Designing a minibinder against TauB

A tyrosine set in a loop is the landmark of this site on the taurine import ATP-binding protein TauB from Chryseobacterium fistulae. The starting binder, 65 residues long, lays its second helix against that tyrosine, while the preceding loop reaches a neighboring target helix. All structures and outcomes here are computed, and no binder has been made or assayed.

Target sequence: MNILEVNNFNVKINKFALNIPELVVKQGDIFHIKGKNGVGKTVFLNTLMGFMNYSGKLKITTKDVKGFINNDTLIPYLYPSEYFRYLEKANSNNKYLENCKSFSKLLKFDIDEKKYIRDLSEGNKKKVGIISILSLENDLMIFDEPYAYLDDFSCNVLDDFFINKKPDSTIIFSSHQETKVANDSFDFSEL

Starting binder: MEKVKKILKKLGLGIYFVAEPESEDEKERLIKSLRENGEKQKKYAESEEEYEELLDEAEEAIKEL

Folding the sequences together gives this model.
């Protein structure tokens, strides 16, 4: 069963253009979008989130889509715990904050950090974004460069998190890093 | 609150401003966050002028909470 079908997809922003003739993601996949920065990965992921205009066909068979695109999409003047509390109010999972605490512990992130998100290291901002999405119970989860700024320990923890979401969730992520957990991929460098 | 959510969704910011602020200080921090993130997202909009108008509407709607 396909969760995402893309045909003759086009986005144009200023002088940048992205054209995807065909891309398919199956439900339950951990799907890797490959390519260097600037080839359109973030533009595509923003389109999947519903934030971009496009032409062509883009069919997502679920409305239950959540994602973390980049560190600049967090709420910069909140503490991490305040950020998780706001997201709790937006979802029906009564274990959301408990999940945030559990994932934080495994990623060695201090959930009671007393710095605004804008003042965190890029690695800790990344952890906040990852924790915030993984703590949900969603059909489709989208991550832009989730391994970036993470040390090897945290990357391995993230791999385990992705595996543990199968088969109930589908994951689409971008990365330059080779992955052992993806079961399908598409290289945007070949567009 | 629904008004705020609709505007934020058009701005590509919807998932980040989903709850009412609990104080005037928190409200100011949310507005400050909106402006910082909006400025970064504006350069990807089809029209920066229309995007800025939506940012102004969102800020005003948050102030009324």
């Amino acid at each position: 069963m396909n969760i995402l079908e893309v045909n003759n997809f086009n986005v144009k922003i200023n002088k940048f253009a992205l054209n995807i003739p065909e891309l398919v993601v199956k439900q339950g996949d951990i799907f890797h979008i490959k390519g260097k920065n600037g080839v359109g990965k973030t533009v595509f992921l923003n389109t999947l989130m519903g934030f971009m205009n496009y032409s062509g066909k883009l069919k997502i068979t679920t409305k239950d889509v959540k994602g973390f695109i980049n560190n600049d999409t967090l709420i910069p003047y909140l503490y991490p715990s305040e950020y998780f509390r706001y997201l709790e109010k937006a979802n029906s999972n009564n274990k959301y904050l408990e999940n945030c605490k559990s994932f934080s512990k495994l990623l060695k992130f201090d959930i009671d950090e007393k710095k605004y998100i804008r003042d965190l290291s890029e690695g800790n901002k990344k952890k906040v974004g990852i924790i915030s999405i993984l703590s949900l119970e969603n059909d489709l989860m989208i991550f832009d460069e989730p391994y970036a700024y993470l040390d090897d320990f945290s990357c391995n923890v993230l791999d385990d998190f992705f595996i543990n979401k199968k088969p109930d969730s589908t994951i689409i992520f971008s990365s330059h890093q080779e992955t052992k957990v993806a079961n399908d991929s598409f290289d945007f460098s070949e567009l | 609150m629904e008004k705020v959510k609709k505007i934020l969704k058009k701005l590509g910011l919807g998932i980040y401003f989903v709850a009412e602020p609990e104080s005037e200080d928190e409200k100011e921090r949310l507005i400050k966050s909106l402006r910082e993130n909006g400025e970064k997202q504006k350069k990807y909009a089809e029209s920066e002028e229309e995007y800025e108008e939506l940012l102004d509407e969102a800020e005003e709607a948050i102030k009324e909470l």

Each step introduces mutations into the template, the best design so far, and is compared with it.

1. Problem: Binder Phe17, in the loop, and Gln41, in helix 2, have no steady hold on the target. What does F17Q/Q41R do? Solution: Predicted affinity is higher, and this design becomes the template. Gln17 packs on target Ala90, while Arg41 hydrogen-bonds to target Asn46 and lies against Asp72. Arginine's reach and charge plausibly suit that acidic neighbor, but either mutation could be responsible.

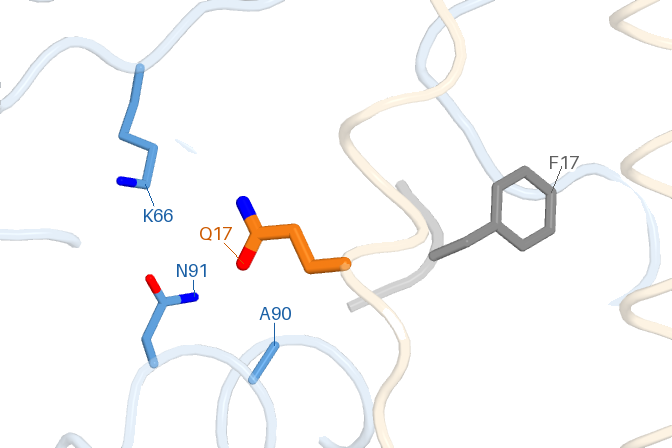
F17Q near target Lys66, Ala90 and Asn91, with the old side chain in gray, the new one in orange and target residues in blue. In every panel, a dashed line is a polar contact in that particular model; the description keeps to bonds found in a majority of the models.

2. Problem: Binder Ile15 packs on target Thr73, Ala19 on Tyr86, Lys89 and Ala90, and Arg41 engages Asn46 and Asp72. How does I15P/A19K/R41Q fare? Solution: The model makes it far less likely to bind. Pro15 touches target Phe51 instead, Lys19 loses target Lys89, and Gln41 has no lasting partner. Losing the arginine probably hurts, though a new lysine near Lys89 or a stiffened loop could too.

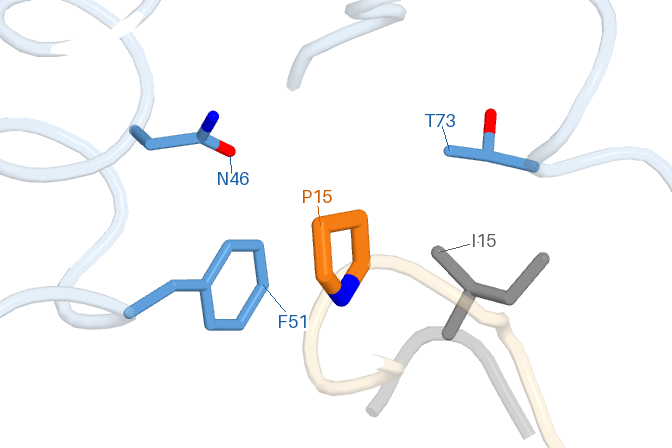
I15P with target Asn46, Phe51 and Thr73.

3. Problem: Binder Gln17 rests on target Ala90 and Lys40 on Asp72, while Ala58 in helix 3 makes no steady contact. What follows from Q17L/K40S/A58V? Solution: Predicted affinity is about the same, so the template stays. Leu17 only grazes target Tyr86, Ser40 hydrogen-bonds to Asp72, and Val58 gains no partner. A small polar group may substitute adequately for lysine beside the aspartate.

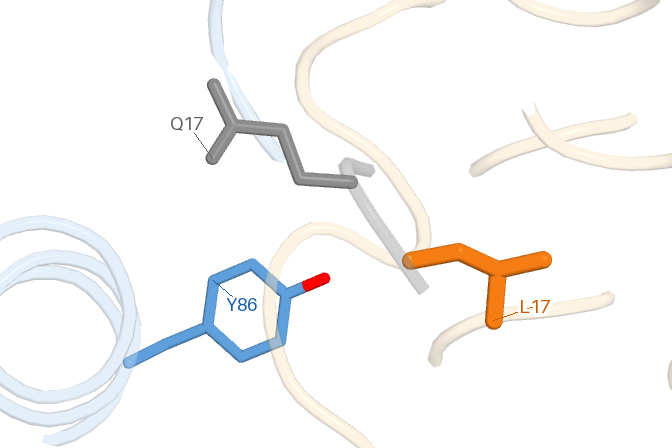
Q17L beside target Tyr86.

4. Problem: Pro21 in the binder loop just brushes target Lys89. Does P21A change anything? Solution: The mutation is computed to be neutral and is not kept. Ala21 has no steady contact, and binder Ala19 and Glu20 lose some of theirs. The proline's rigid ring seems dispensable here.

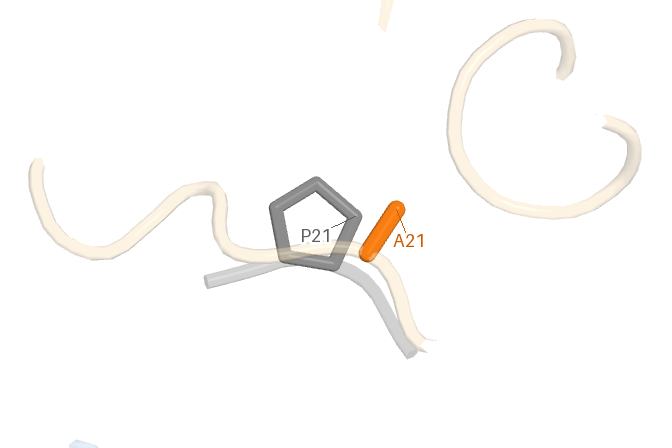
P21A, with no target residue close enough to be drawn.

5. Problem: Binder Lys9 skims target Met49, Gly50 and Phe51, and Glu26 skims Leu78, Tyr86 and Lys89. Binder Arg29 packs on target Tyr77 and Tyr116, hydrogen-bonds to the Tyr77 backbone and forms a salt bridge with Glu82. What is the effect of K9R/E26D/R29H? Solution: It is predicted to destabilize the complex severely. No reliable binding arrangement emerges, so new contacts cannot be read. Arg29 is the natural suspect, since histidine is shorter and mostly uncharged, but its loss is not tested alone.

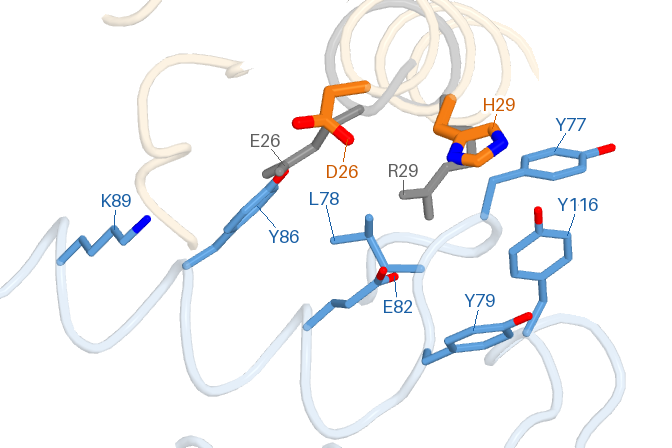
R29H and E26D with target Tyr77, Leu78, Tyr79, Glu82, Tyr86, Lys89 and Tyr116.

6. Problem: Lys10 in binder helix 1 lightly touches target Phe51. What happens when K10E reverses its charge? Solution: Predicted binding hardly changes, and the template stands. Glu10 makes no steady contact, which suggests that this position is too peripheral for its charge to matter.

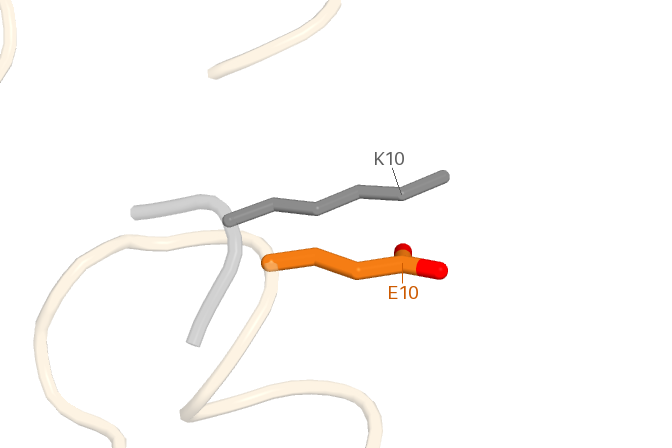
K10E, with no target residue near enough to show.

7. Problem: Binder Val18 grazes target Tyr86, Glu22 forms salt bridges with Arg85 and Lys89, and Tyr44 packs on Met52. How does V18K/E22A/Y44E compare? Solution: This variant is much less likely to bind, by the model, which cannot place it with confidence. It removes both salt bridges and swaps an aromatic ring for a charge beside a methionine. Either could be costly, as could the added lysine.

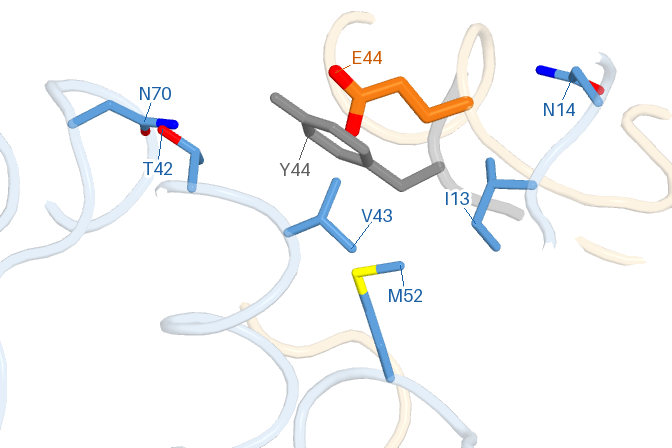
Y44E, laid onto the template's pose, with target Ile13, Asn14, Thr42, Val43, Met52 and Asn70.

8. Problem: Leu30 in binder helix 2 packs on target Ile75, Leu78 and Tyr86. What does L30K do? Solution: This single mutation is predicted to weaken binding greatly. Of those partners, Lys30 retains only Tyr86. The patch is hydrophobic, so a branched, nonpolar side chain probably fills it better than a flexible one whose charged tip needs water.

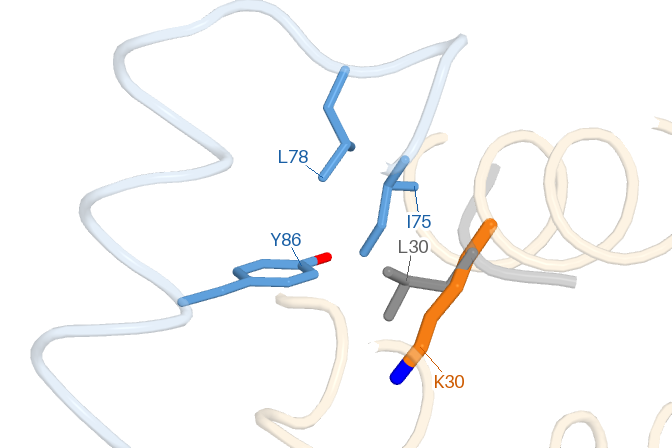
L30K with target Ile75, Leu78 and Tyr86.

9. Problem: Binder Glu26 makes only glancing contact with target Leu78, Tyr86 and Lys89. How does E26W fare? Solution: It is computed to be unfavorable and is dropped. Trp26 does pack on target Leu78, Glu82 and Tyr86, but binder Glu20 loses its backbone hydrogen bond to Lys89. That bond also disappears in neutral steps, so the contacts leave this result unexplained.

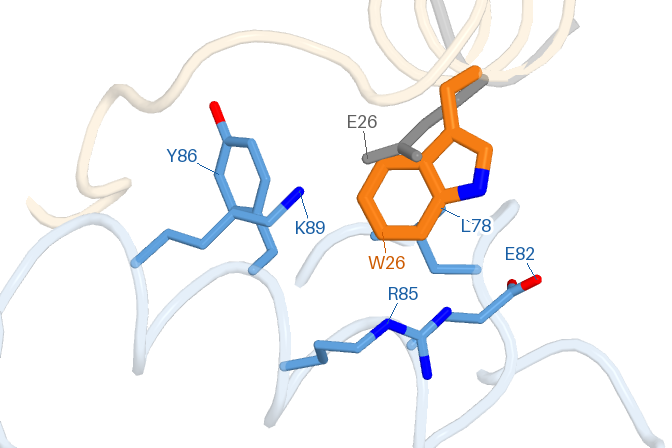
E26W with target Leu78, Glu82, Arg85, Tyr86 and Lys89.

10. Problem: Binder Ile15 packs on target Thr73, Val18 brushes Tyr86, and Glu26 skims Leu78, Tyr86 and Lys89. What comes of I15V/V18S/E26Q? Solution: The combination is predicted to strengthen binding and becomes the template. Val15 packs on target Ile75, Ser18 on Tyr86 and Leu87, and Gln26 on Leu78 and Glu82, also hydrogen-bonding to the latter. A neutral amide can donate a hydrogen bond where an acid would be repelled, which may help, although the three mutations share the credit.

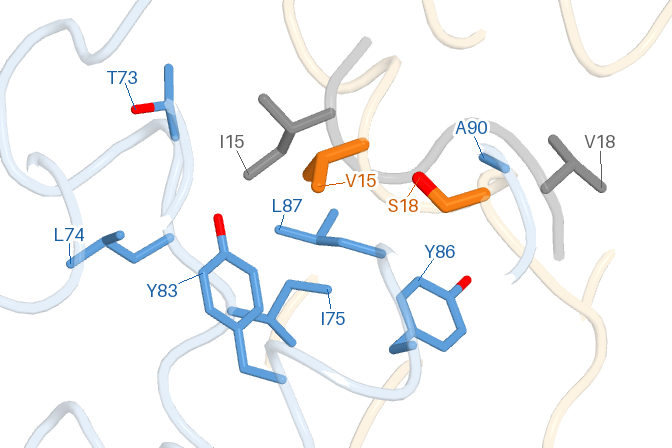
I15V and V18S with target Thr73, Leu74, Ile75, Tyr83, Tyr86, Leu87 and Ala90.

11. Problem: Binder Ser18 lies against target Tyr86 and Leu87, and Glu52 in helix 3 has no steady partner. What does S18E/E52Q bring? Solution: The model finds it about as likely to bind as the template, which remains. Glu18 forms a salt bridge with target Lys66 and packs on Tyr86 and Ala90, while Gln52 stays unengaged. The new ion pair may only repay the cost of drawing its charges out of water.

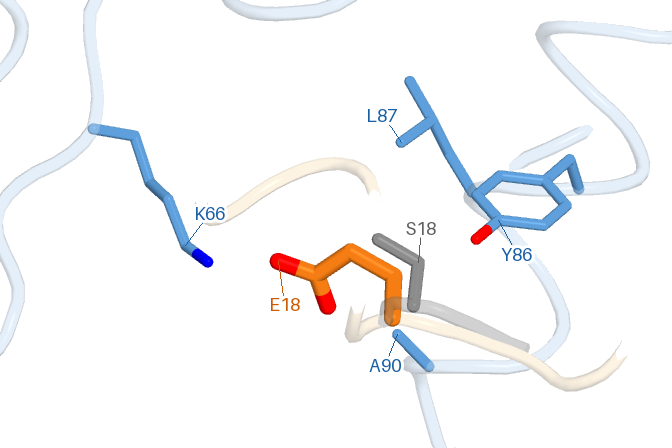
S18E with target Lys66, Tyr86, Leu87 and Ala90.

12. Problem: Binder Lys9 brushes target Gly50 and Phe51, and Leu30 covers Ile75, Leu78 and Tyr86. Binder Glu36 packs on target Pro76, hydrogen-bonds to Tyr77 and pairs with Arg118. What is the result of K9R/L30G/E36L? Solution: Predicted affinity is far lower. Arg9 hydrogen-bonds to the target Met49 backbone, but Gly30 loses its hold and Leu36 keeps only Pro76. Given step 8, the likeliest cause is glycine, which empties the hydrophobic patch and may loosen the helix; the other mutations could contribute.

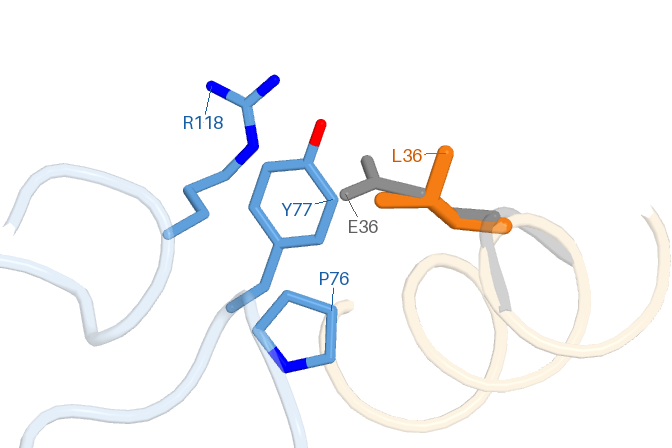
E36L with target Pro76, Tyr77 and Arg118.

13. Problem: Binder Glu20 skims target Tyr86 and Lys89, while Glu36 engages Pro76, Tyr77 and Arg118. How does E20D/E36H compare? Solution: Computed binding is essentially unchanged, and neither mutation is kept. Asp20 makes the same light contacts, and His36 packs on target Pro76 and Tyr77 without the salt bridge. Ring packing may compensate, or the bridge may contribute little.

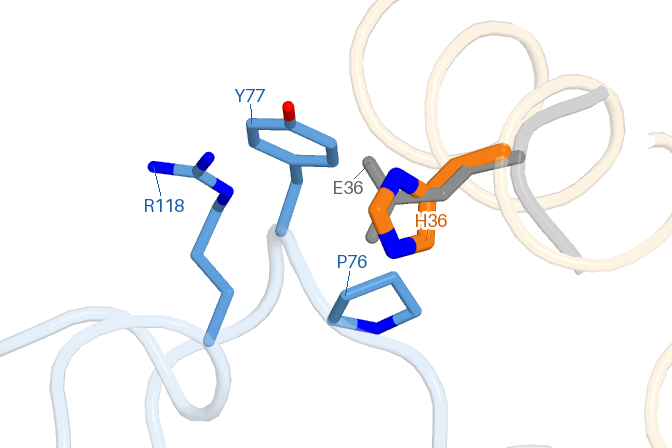
E36H with target Pro76, Tyr77 and Arg118.

14. Problem: Binder Glu36 again reaches target Pro76, Tyr77 and Arg118. What does shortening it with E36D do? Solution: Predicted affinity stays level, as does the choice of template. Asp36 keeps only the hydrogen bond to Tyr77. Together with step 13, this suggests that the salt bridge to Arg118 is optional.

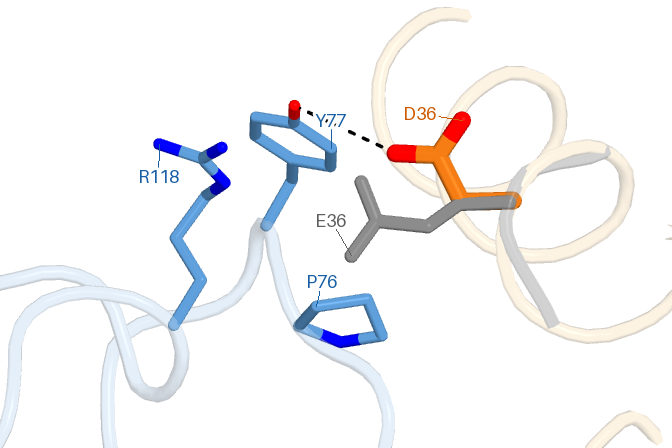
E36D with target Pro76, Tyr77 and Arg118.

15. Problem: Gly14 in the binder loop has no steady target contact. What is the effect of G14P? Solution: It is predicted to stabilize the complex, giving a new template. Pro14 packs on target Phe51 and Thr73. Binder Tyr16 gains packing on target Met49 and Lys66 and a backbone hydrogen bond to Asn91, while binder Glu22 loses its salt bridges along with an unfavorable approach to target Glu82. Proline probably both supplies nonpolar surface and holds the loop in a fitting shape.

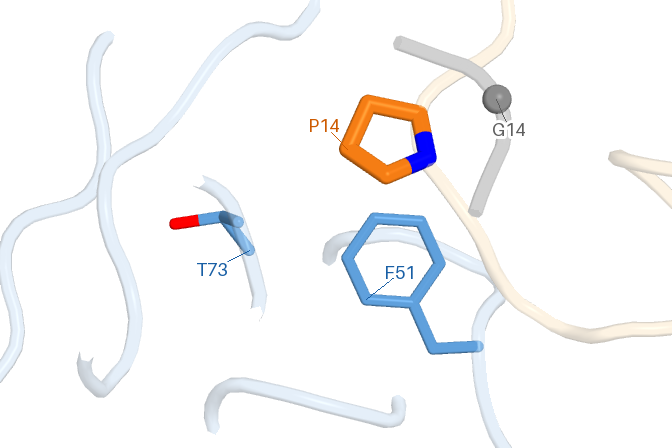
G14P with target Phe51 and Thr73.

16. Problem: Binder Ser18 now only brushes target Tyr86 and Ala90. How does S18L fare? Solution: The mutation is computed to make little difference and is set aside. Leu18 touches the same residues just as lightly, so there seems to be no pocket here to reward a larger hydrophobic group.

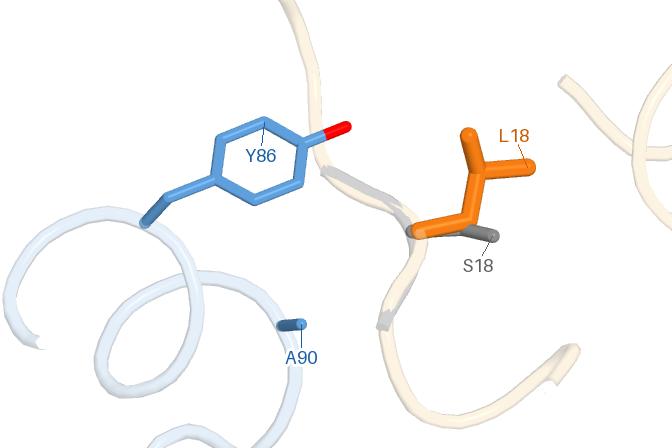
S18L with target Tyr86 and Ala90.

17. Problem: Binder Pro14 packs on target Phe51 and Thr73, and Glu22 grazes Lys89. What follows from P14Q/E22R? Solution: The pair is computed to be strongly unfavorable. Gln14 keeps only Phe51, Arg22 has no steady partner, and binder Tyr16 shifts from target Met49, Lys66 and Gly67 to Ile75. That fits the idea that proline shapes the loop, although an arginine near target Lys89 may also be repelled.

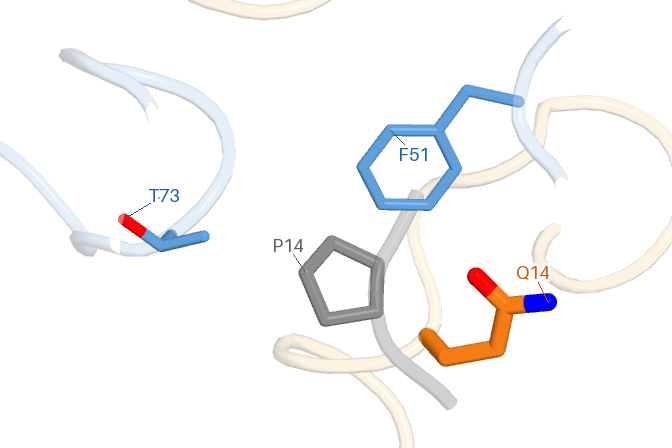
P14Q with target Phe51 and Thr73.

18. Problem: Binder Leu30 still sits on target Ile75, Leu78 and Tyr86. What does L30A do? Solution: By the model, binding becomes far less likely, and the template is retained. Ala30 reaches none of those residues, and binder Gln26 loses its hydrogen bond to target Glu82. Alanine is nonpolar and suits a helix, so the probable fault is its size. With steps 8 and 12, this points to a need for hydrophobic bulk.

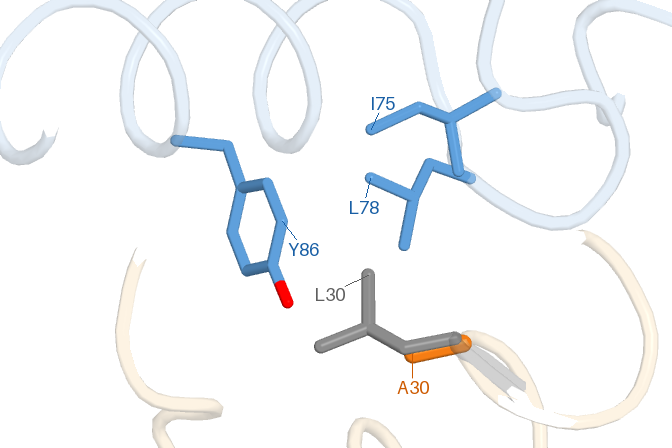
L30A with target Ile75, Leu78 and Tyr86.

The best design is the template from step 15, carrying G14P/I15V/F17Q/V18S/E26Q/Q41R. It is far more likely to bind than the starting design, by the model, and its interface is predicted with confidence.

Final binder: MEKVKKILKKLGLPVYQSAEPESEDQKERLIKSLRENGEKRKKYAESEEEYEELLDEAEEAIKEL

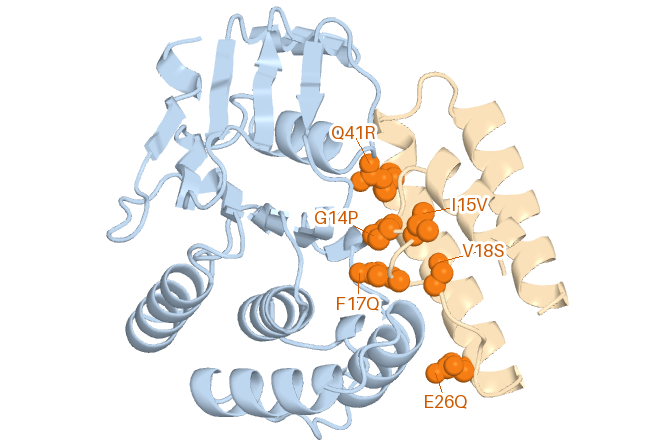
The whole final complex, with the target in pale blue, the binder in pale orange and the side chains that differ from the start as orange spheres.

The predictions most clearly favor two binder residues: leucine at 30, filling the patch of target Ile75, Leu78 and Tyr86, and proline at 14, resting on target Phe51 and Thr73 and apparently positioning the loop.

With support only from combined mutations, they also favor arginine at binder position 29, against target Tyr77 and Glu82; arginine at 41, beside Asn46 and Asp72; glutamine at 26, hydrogen-bonding to Glu82; and an aromatic ring at 44, on Ile13 and Met52. Binder Gln17 ends up hydrogen-bonded to target Thr73 and Tyr83, and binder Ser33 and Asn37 bond to the target backbone, though these last two are never varied.

Binder positions 10, 18, 21 and 36 accept some substitutions with little predicted effect, and an added salt bridge or extra packing does not reliably help. The predictions argue against a small or charged residue at 30, tryptophan at 26, and giving up the proline at 14.